Student: The target is a bacterial GNAT acetyltransferase domain: MMIYRELYLDEINPELFSNFQRRQNVTKCFRKVDGEWLIKDIAFVDDWAEQEYEELNEYLKNTITTNGLVVGAFVDGKLKGFASIEATLFGKHNQYMDLSNIHVSQDLRGKGIGKELFQRAKAYAKKHGAQKLYISAHSAIESQAFYRAMGCVEAEEYSKEHVEKEPCDCQLECRL

The starting binder is a nanobody, numbered sequentially along its chain: EVQLVESGGGLVQAGGSLRLSCVASGITGPLLFMAWYRQPPGNERDWVATIIGDYLDYADSVKGRFTVSRDNAKNTLYLQMNSLEPEDTATYYCWDFIKDIWGQGTLVTVSS

Where is the site?

Tutor: It spans the target's strand residues F30, W37, L38 and I39, helical residues including I141, E142, Q144, A145, R148 and A149, and loop residues such as G151 and V153. All structures and binding effects here are computed, with no experimental measurement behind them. Each variant is compared with the parent sequence, the best binder so far.

Student: The binder's G53, in CDR2, only grazes the target's I39. What is the net effect of G53D?

Tutor: A large predicted loss in binding, with no reliable pose. There may be no room for a charged side chain, or the loop may need glycine's flexibility.

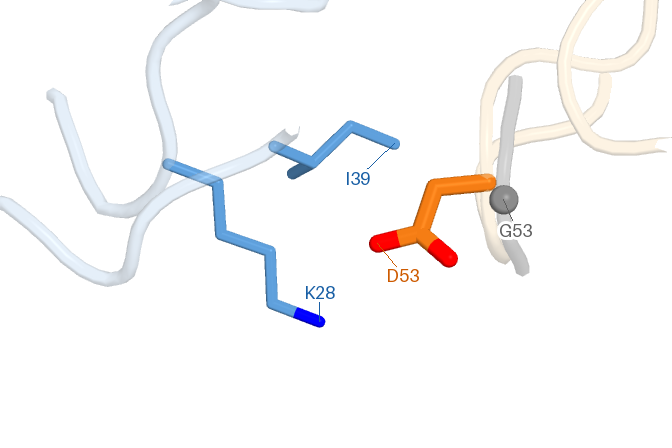
G53D is laid onto the parent's pose near target K28 and I39, with the old side chain gray, the new one orange and target residues blue. Here and below, any dashes link polar atoms that lie close in one sampled model; only those that persist from model to model count as bonds in the text.

Student: Y55, also in CDR2, rests on the target's I141, E142 and A145. Can I order Y55M without worrying about losing binding?

Tutor: No, predicted binding drops sharply, and no convincing complex forms. Flexible methionine probably cannot replace a flat ring against this helix.

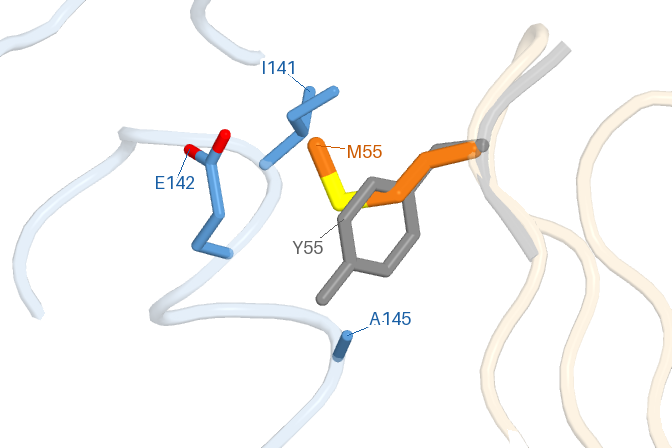
Y55M is laid onto the parent's pose by target I141, E142 and A145.

Student: I52 in CDR2 touches the target's F30, I39, I141, Q144 and A145. Is the I52T variant a weaker or stronger partner?

Tutor: Much weaker, the prediction says, and its placement is uncertain. Isoleucine bridges strand and helix, and the smaller, more polar threonine likely underfills that mostly nonpolar space.

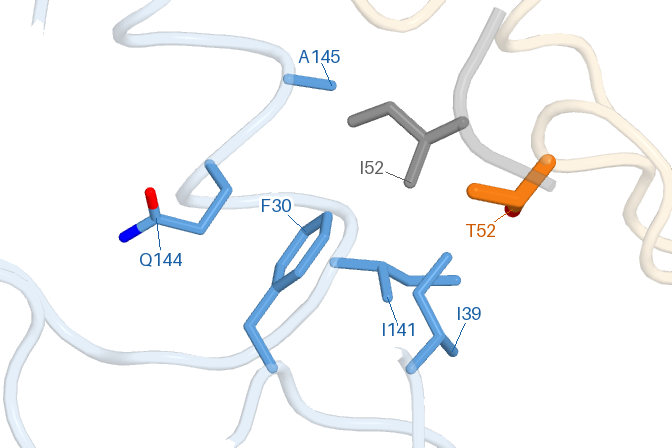
I52T is shown with target F30, I39, I141, Q144 and A145.

Student: Before I put I52L on the order sheet, at that same bridging position, does it hurt binding?

Tutor: Yes, predicted binding suffers badly, again without a dependable pose. Leucine is just as large and greasy but branches farther from the backbone, so shape seems to matter too.

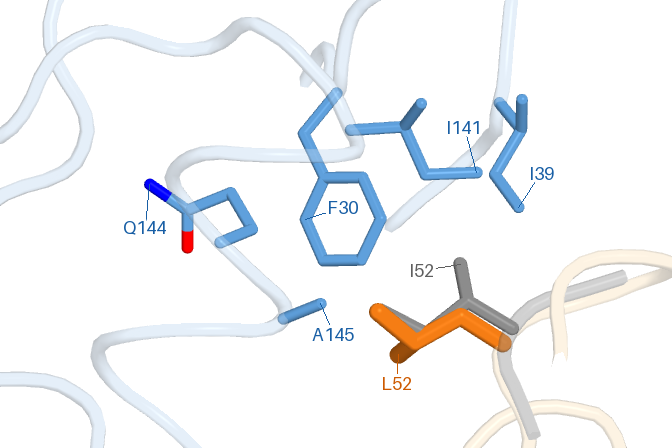
I52L is shown with target F30, I39, I141, Q144 and A145.

Student: F33 in CDR1 lies against the target's F30, W37 and I39. If we introduce F33G, should we expect the binder to improve?

Tutor: Yes, improvement is expected, and F33G enters the parent sequence. Glycine makes no lasting contact, but the binder's L32 now reaches target W37 and I39, and its I98 reaches target F30, although its I52 leaves target Q144. Removing the ring may let the neighboring leucine and isoleucine settle onto the strands.

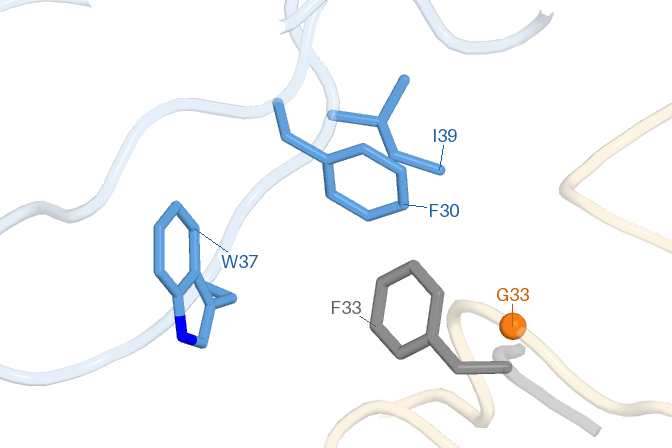
F33G is shown with target F30, W37 and I39.

Student: D100 in CDR3 touches the target's V153. Weaker or stronger: the binder with D100L?

Tutor: Far weaker in the prediction, with no trustworthy pose. Leucine looks a natural partner for valine, so the contact does not explain it. Perhaps CDR3 needs a small polar residue here to hold its shape.

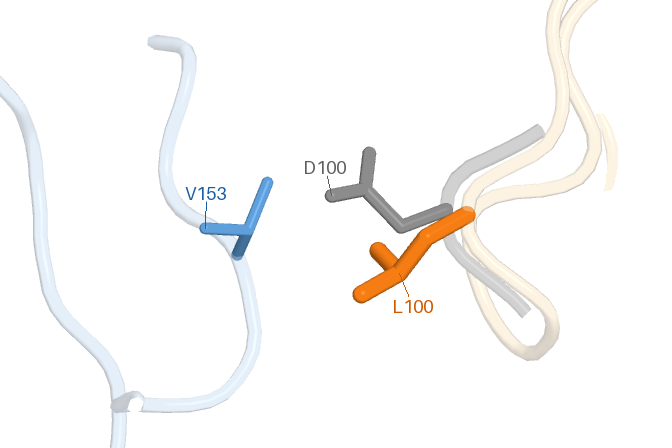
D100L is shown beside target V153.

Student: In CDR3, I98 sits on the target's F30 and W37, and D100 on its V153. What is the net effect of I98L with D100N?

Tutor: A net gain in predicted binding, so both join the parent sequence. Each keeps the same partners, while the binder's L32 loses target W37. Leucine may fit the aromatic rings better, or neutral asparagine may suit the valine better, but neither swap can be credited alone.

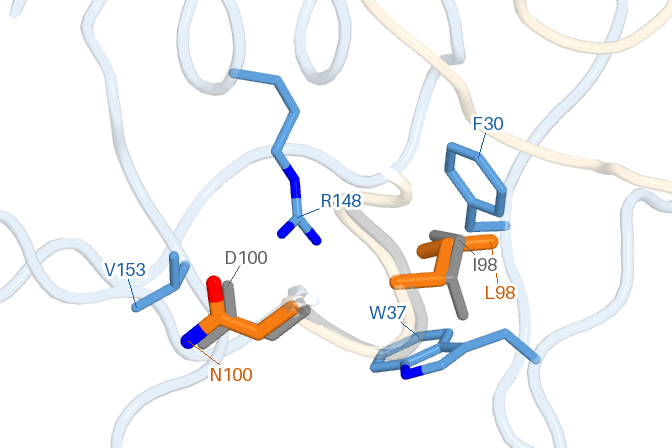
I98L and D100N are shown with target F30, W37, R148 and V153.

Student: W95 in CDR3 covers the target's R148, G151 and V153. Can I order W95K without risking binding?

Tutor: No, binding is expected to fall steeply. Lysine only brushes target V153. The binder's N100 loses that valine, and its framework Y37 loses a hydrogen bond to the backbone of target A149. The broad tryptophan ring probably steadies this whole edge, whereas lysine puts a thin, positive side chain near an arginine.

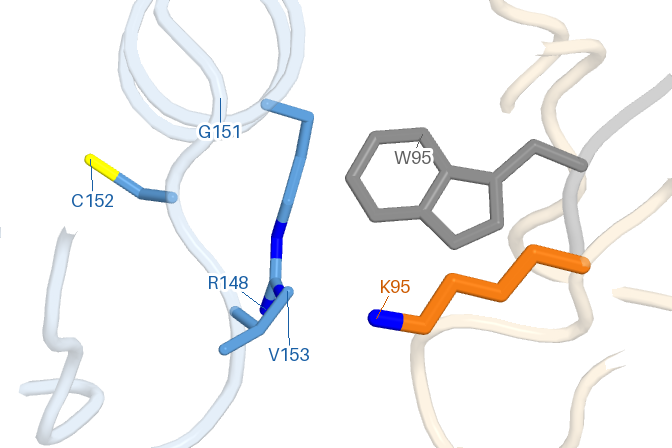
W95K is shown with target R148, G151, C152 and V153.

Student: L98 lies on the target's F30 and W37. Is the L98V variant a weaker or stronger partner?

Tutor: Apparently neither, going by the prediction, so the parent sequence keeps leucine. Valine touches both rings, and the binder's L32 regains target W37. This spot seems to tolerate a smaller aliphatic residue.

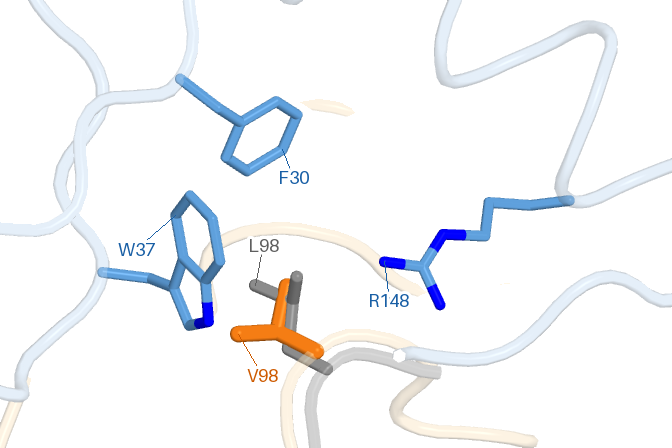
L98V is shown with target F30, W37 and R148.

Student: L32 in CDR1 contacts the target's L38 and I39. Before I add L32F to my order, does it hurt binding?

Tutor: Yes, the modelled loss is large. Phenylalanine touches the same residues, so the contacts leave the cause open. A rigid ring may simply fit this strand less comfortably.

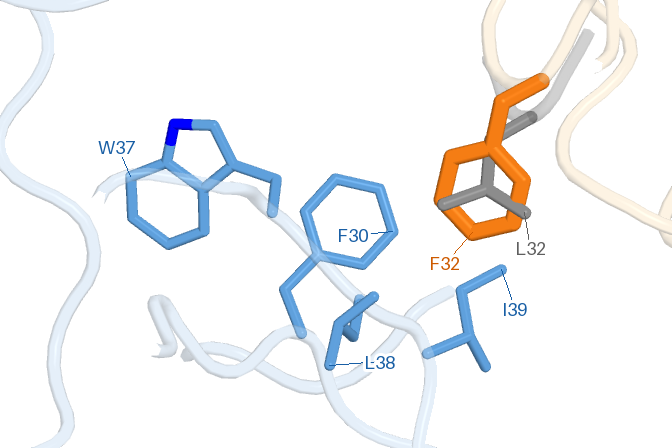
L32F is shown with target F30, W37, L38 and I39.

Student: T50 in CDR2 makes only faint contact with the target's A145. If we introduce T50V, should we expect improvement?

Tutor: Yes, predicted binding improves, and the parent sequence takes on T50V. Valine nestles against target A145, and the binder's I52 recovers target Q144. Replacing a hydroxyl with a methyl keeps the shape and likely gives alanine a better nonpolar partner.

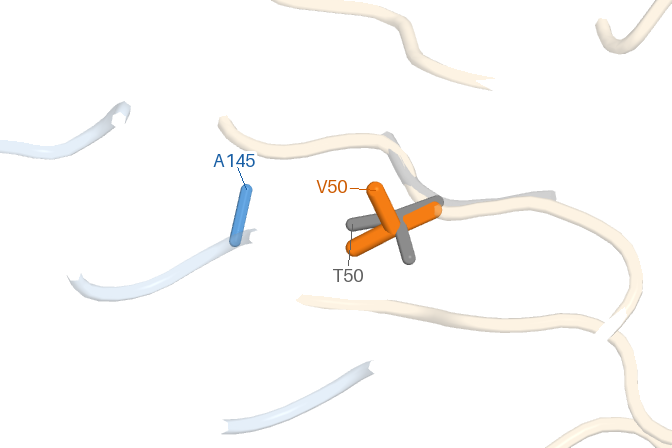
T50V is shown beside target A145.

Student: Y55 rests on the target's I141, E142 and A145, and L98 on its F30 and W37. Weaker or stronger: the binder with Y55F and L98F?

Tutor: Much weaker, as computed. Both rings keep those partners and the binder's L32 gains target W37, but its I52 loses target I39 and its W95 loses target G151. The binder may shift slightly, though this variant cannot tell us which swap is responsible.

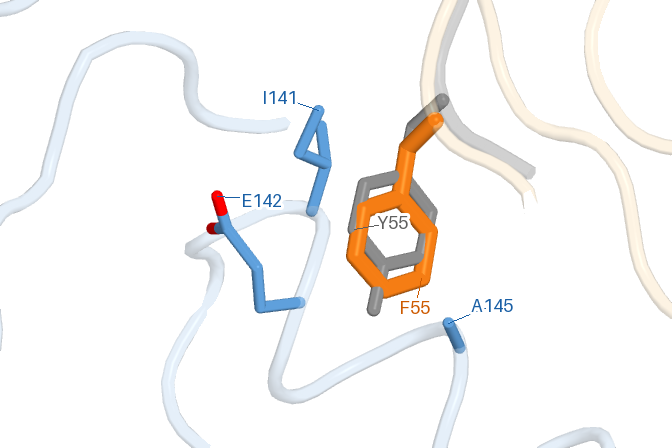
Y55F, one of the two swaps, is shown with target I141, E142 and A145.

Student: What is the net effect of Y55S, replacing the tyrosine that covers target I141, E142 and A145?

Tutor: A heavy predicted loss, with no settled pose. Serine offers a hydroxyl but is presumably too short to cover that helix surface.

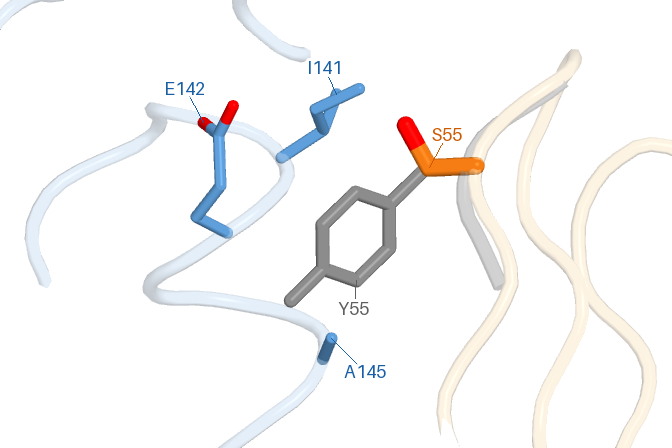
Y55S is laid onto the parent's pose by target I141, E142 and A145.

Student: F97 in CDR3 leans on the target's R148 and hydrogen-bonds to it through the backbone. Can I order F97D without worrying about binding?

Tutor: No, predicted binding falls drastically, and the pose becomes unreliable. Aspartate could in principle pair with arginine, but the ring's contact, and perhaps its help in positioning the backbone, seems more valuable.

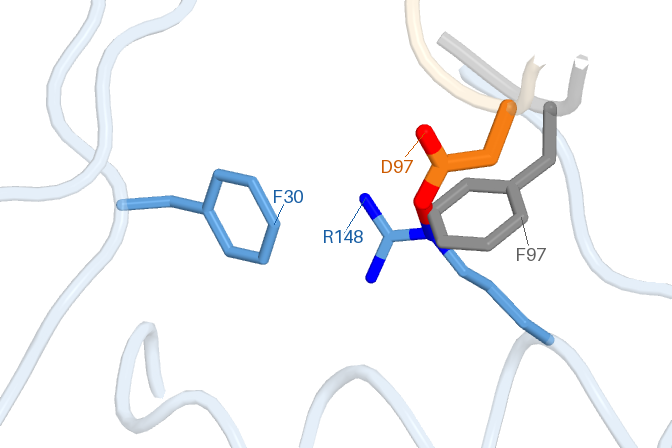
F97D is shown with target F30 and R148.

Student: Back to Y55, against target I141, E142 and A145. Is Y55F on its own a weaker or stronger partner?

Tutor: Far weaker, the prediction indicates. The ring keeps all those contacts, and the binder's W95 even gains target R148. The hydroxyl evidently matters, though no hydrogen bond from it appears to explain why. This swap could account for the earlier pair's decline, leaving L98F unjudged.

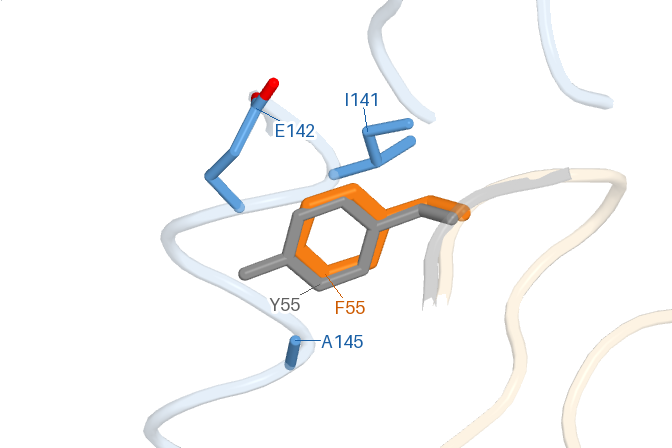
Y55F is shown with target I141, E142 and A145.

Student: I52 spans target F30, I39, I141, Q144 and A145, while Y55 touches target I141, E142 and A145. Before I order I52E with Y55W, does the pair hurt binding?

Tutor: Yes, severely in the prediction. Glutamate hydrogen-bonds to the backbone of target A145 but loses target I39 and Q144, while tryptophan keeps tyrosine's partners. The binder's V50 also leaves target A145, and its W95 leaves target G151. A charge in nonpolar surroundings or an oversized ring could each be to blame.

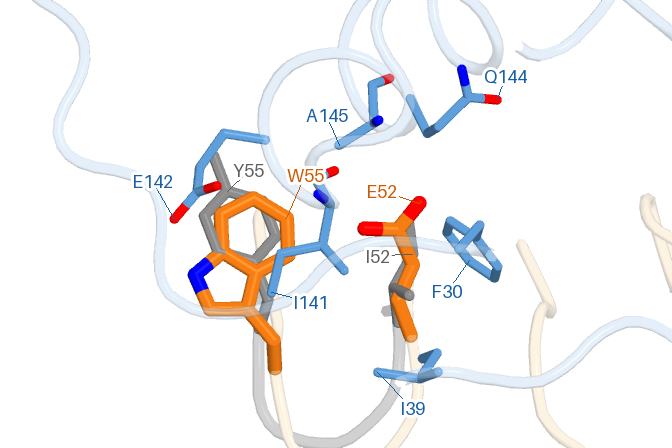
I52E and Y55W are shown with target F30, I39, I141, E142, Q144 and A145.

Student: The target's E142 is among Y55's partners, with I141 and A145. If we introduce Y55K, should we expect improvement?

Tutor: No, expect a steep decline, with no credible pose. Any attraction to the glutamate apparently cannot make up for the missing ring.

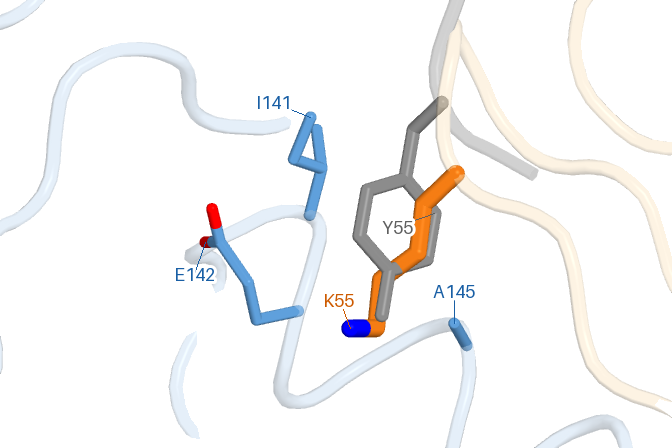
Y55K is laid onto the parent's pose by target I141, E142 and A145.

Student: Weaker or stronger: the binder with Y55H, at that same spot on target I141, E142 and A145?

Tutor: Weaker in the prediction, though less drastically than with the other swaps here. Histidine holds target I141 and E142 but misses A145, and the binder's I52 loses target I39. A small polar ring may partly imitate tyrosine without matching its reach.

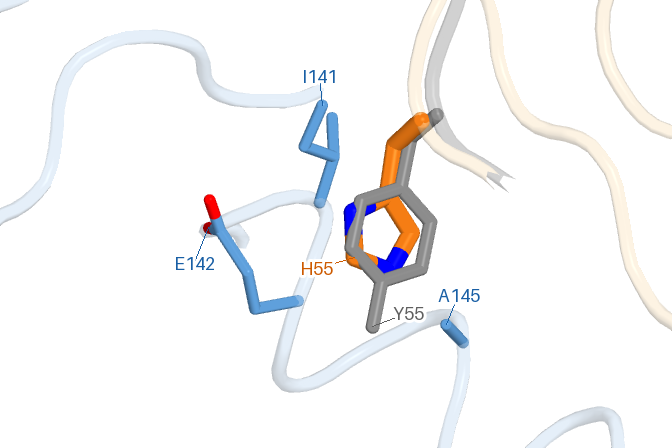
Y55H is shown with target I141, E142 and A145.

Student: Which design comes out best overall?

Tutor: The one carrying F33G, T50V, I98L and D100N. It has a confidently modelled interface and is predicted to bind far better than the starting nanobody: EVQLVESGGGLVQAGGSLRLSCVASGITGPLLGMAWYRQPPGNERDWVAVIIGDYLDYADSVKGRFTVSRDNAKNTLYLQMNSLEPEDTATYYCWDFLKNIWGQGTLVTVSS

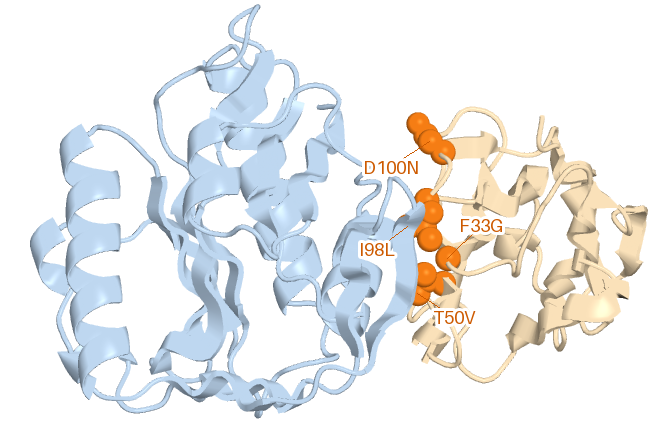
The final complex is shown with the target pale blue, the binder pale orange and the side chains that differ from the start as orange spheres.

Student: So what does this target want from a binder?

Tutor: The predictions favor closely fitted nonpolar and aromatic side chains. In CDR2, they favor isoleucine at 52 to bridge the target's strands and helix, valine at 50 against target A145, and tyrosine at 55, where both the ring and its hydroxyl appear to count.

In CDR3, they favor W95 over target G151 and V153, F97 against target R148, and leucine or valine at 98 on target F30 and W37. Position 100 takes a small polar residue, asparagine in the best design. The binder's framework contributes too, with W47 on target A149 and Y37 hydrogen-bonding to the backbone of target R148, A149 and G151.

They disfavor phenylalanine at binder positions 32 and 33, aspartate in place of G53, leucine at 100, and trading an interface ring for a charge, even beside an opposite charge on the target. Similar chemistry is no guarantee either, since I52L and Y55F both carry large predicted losses.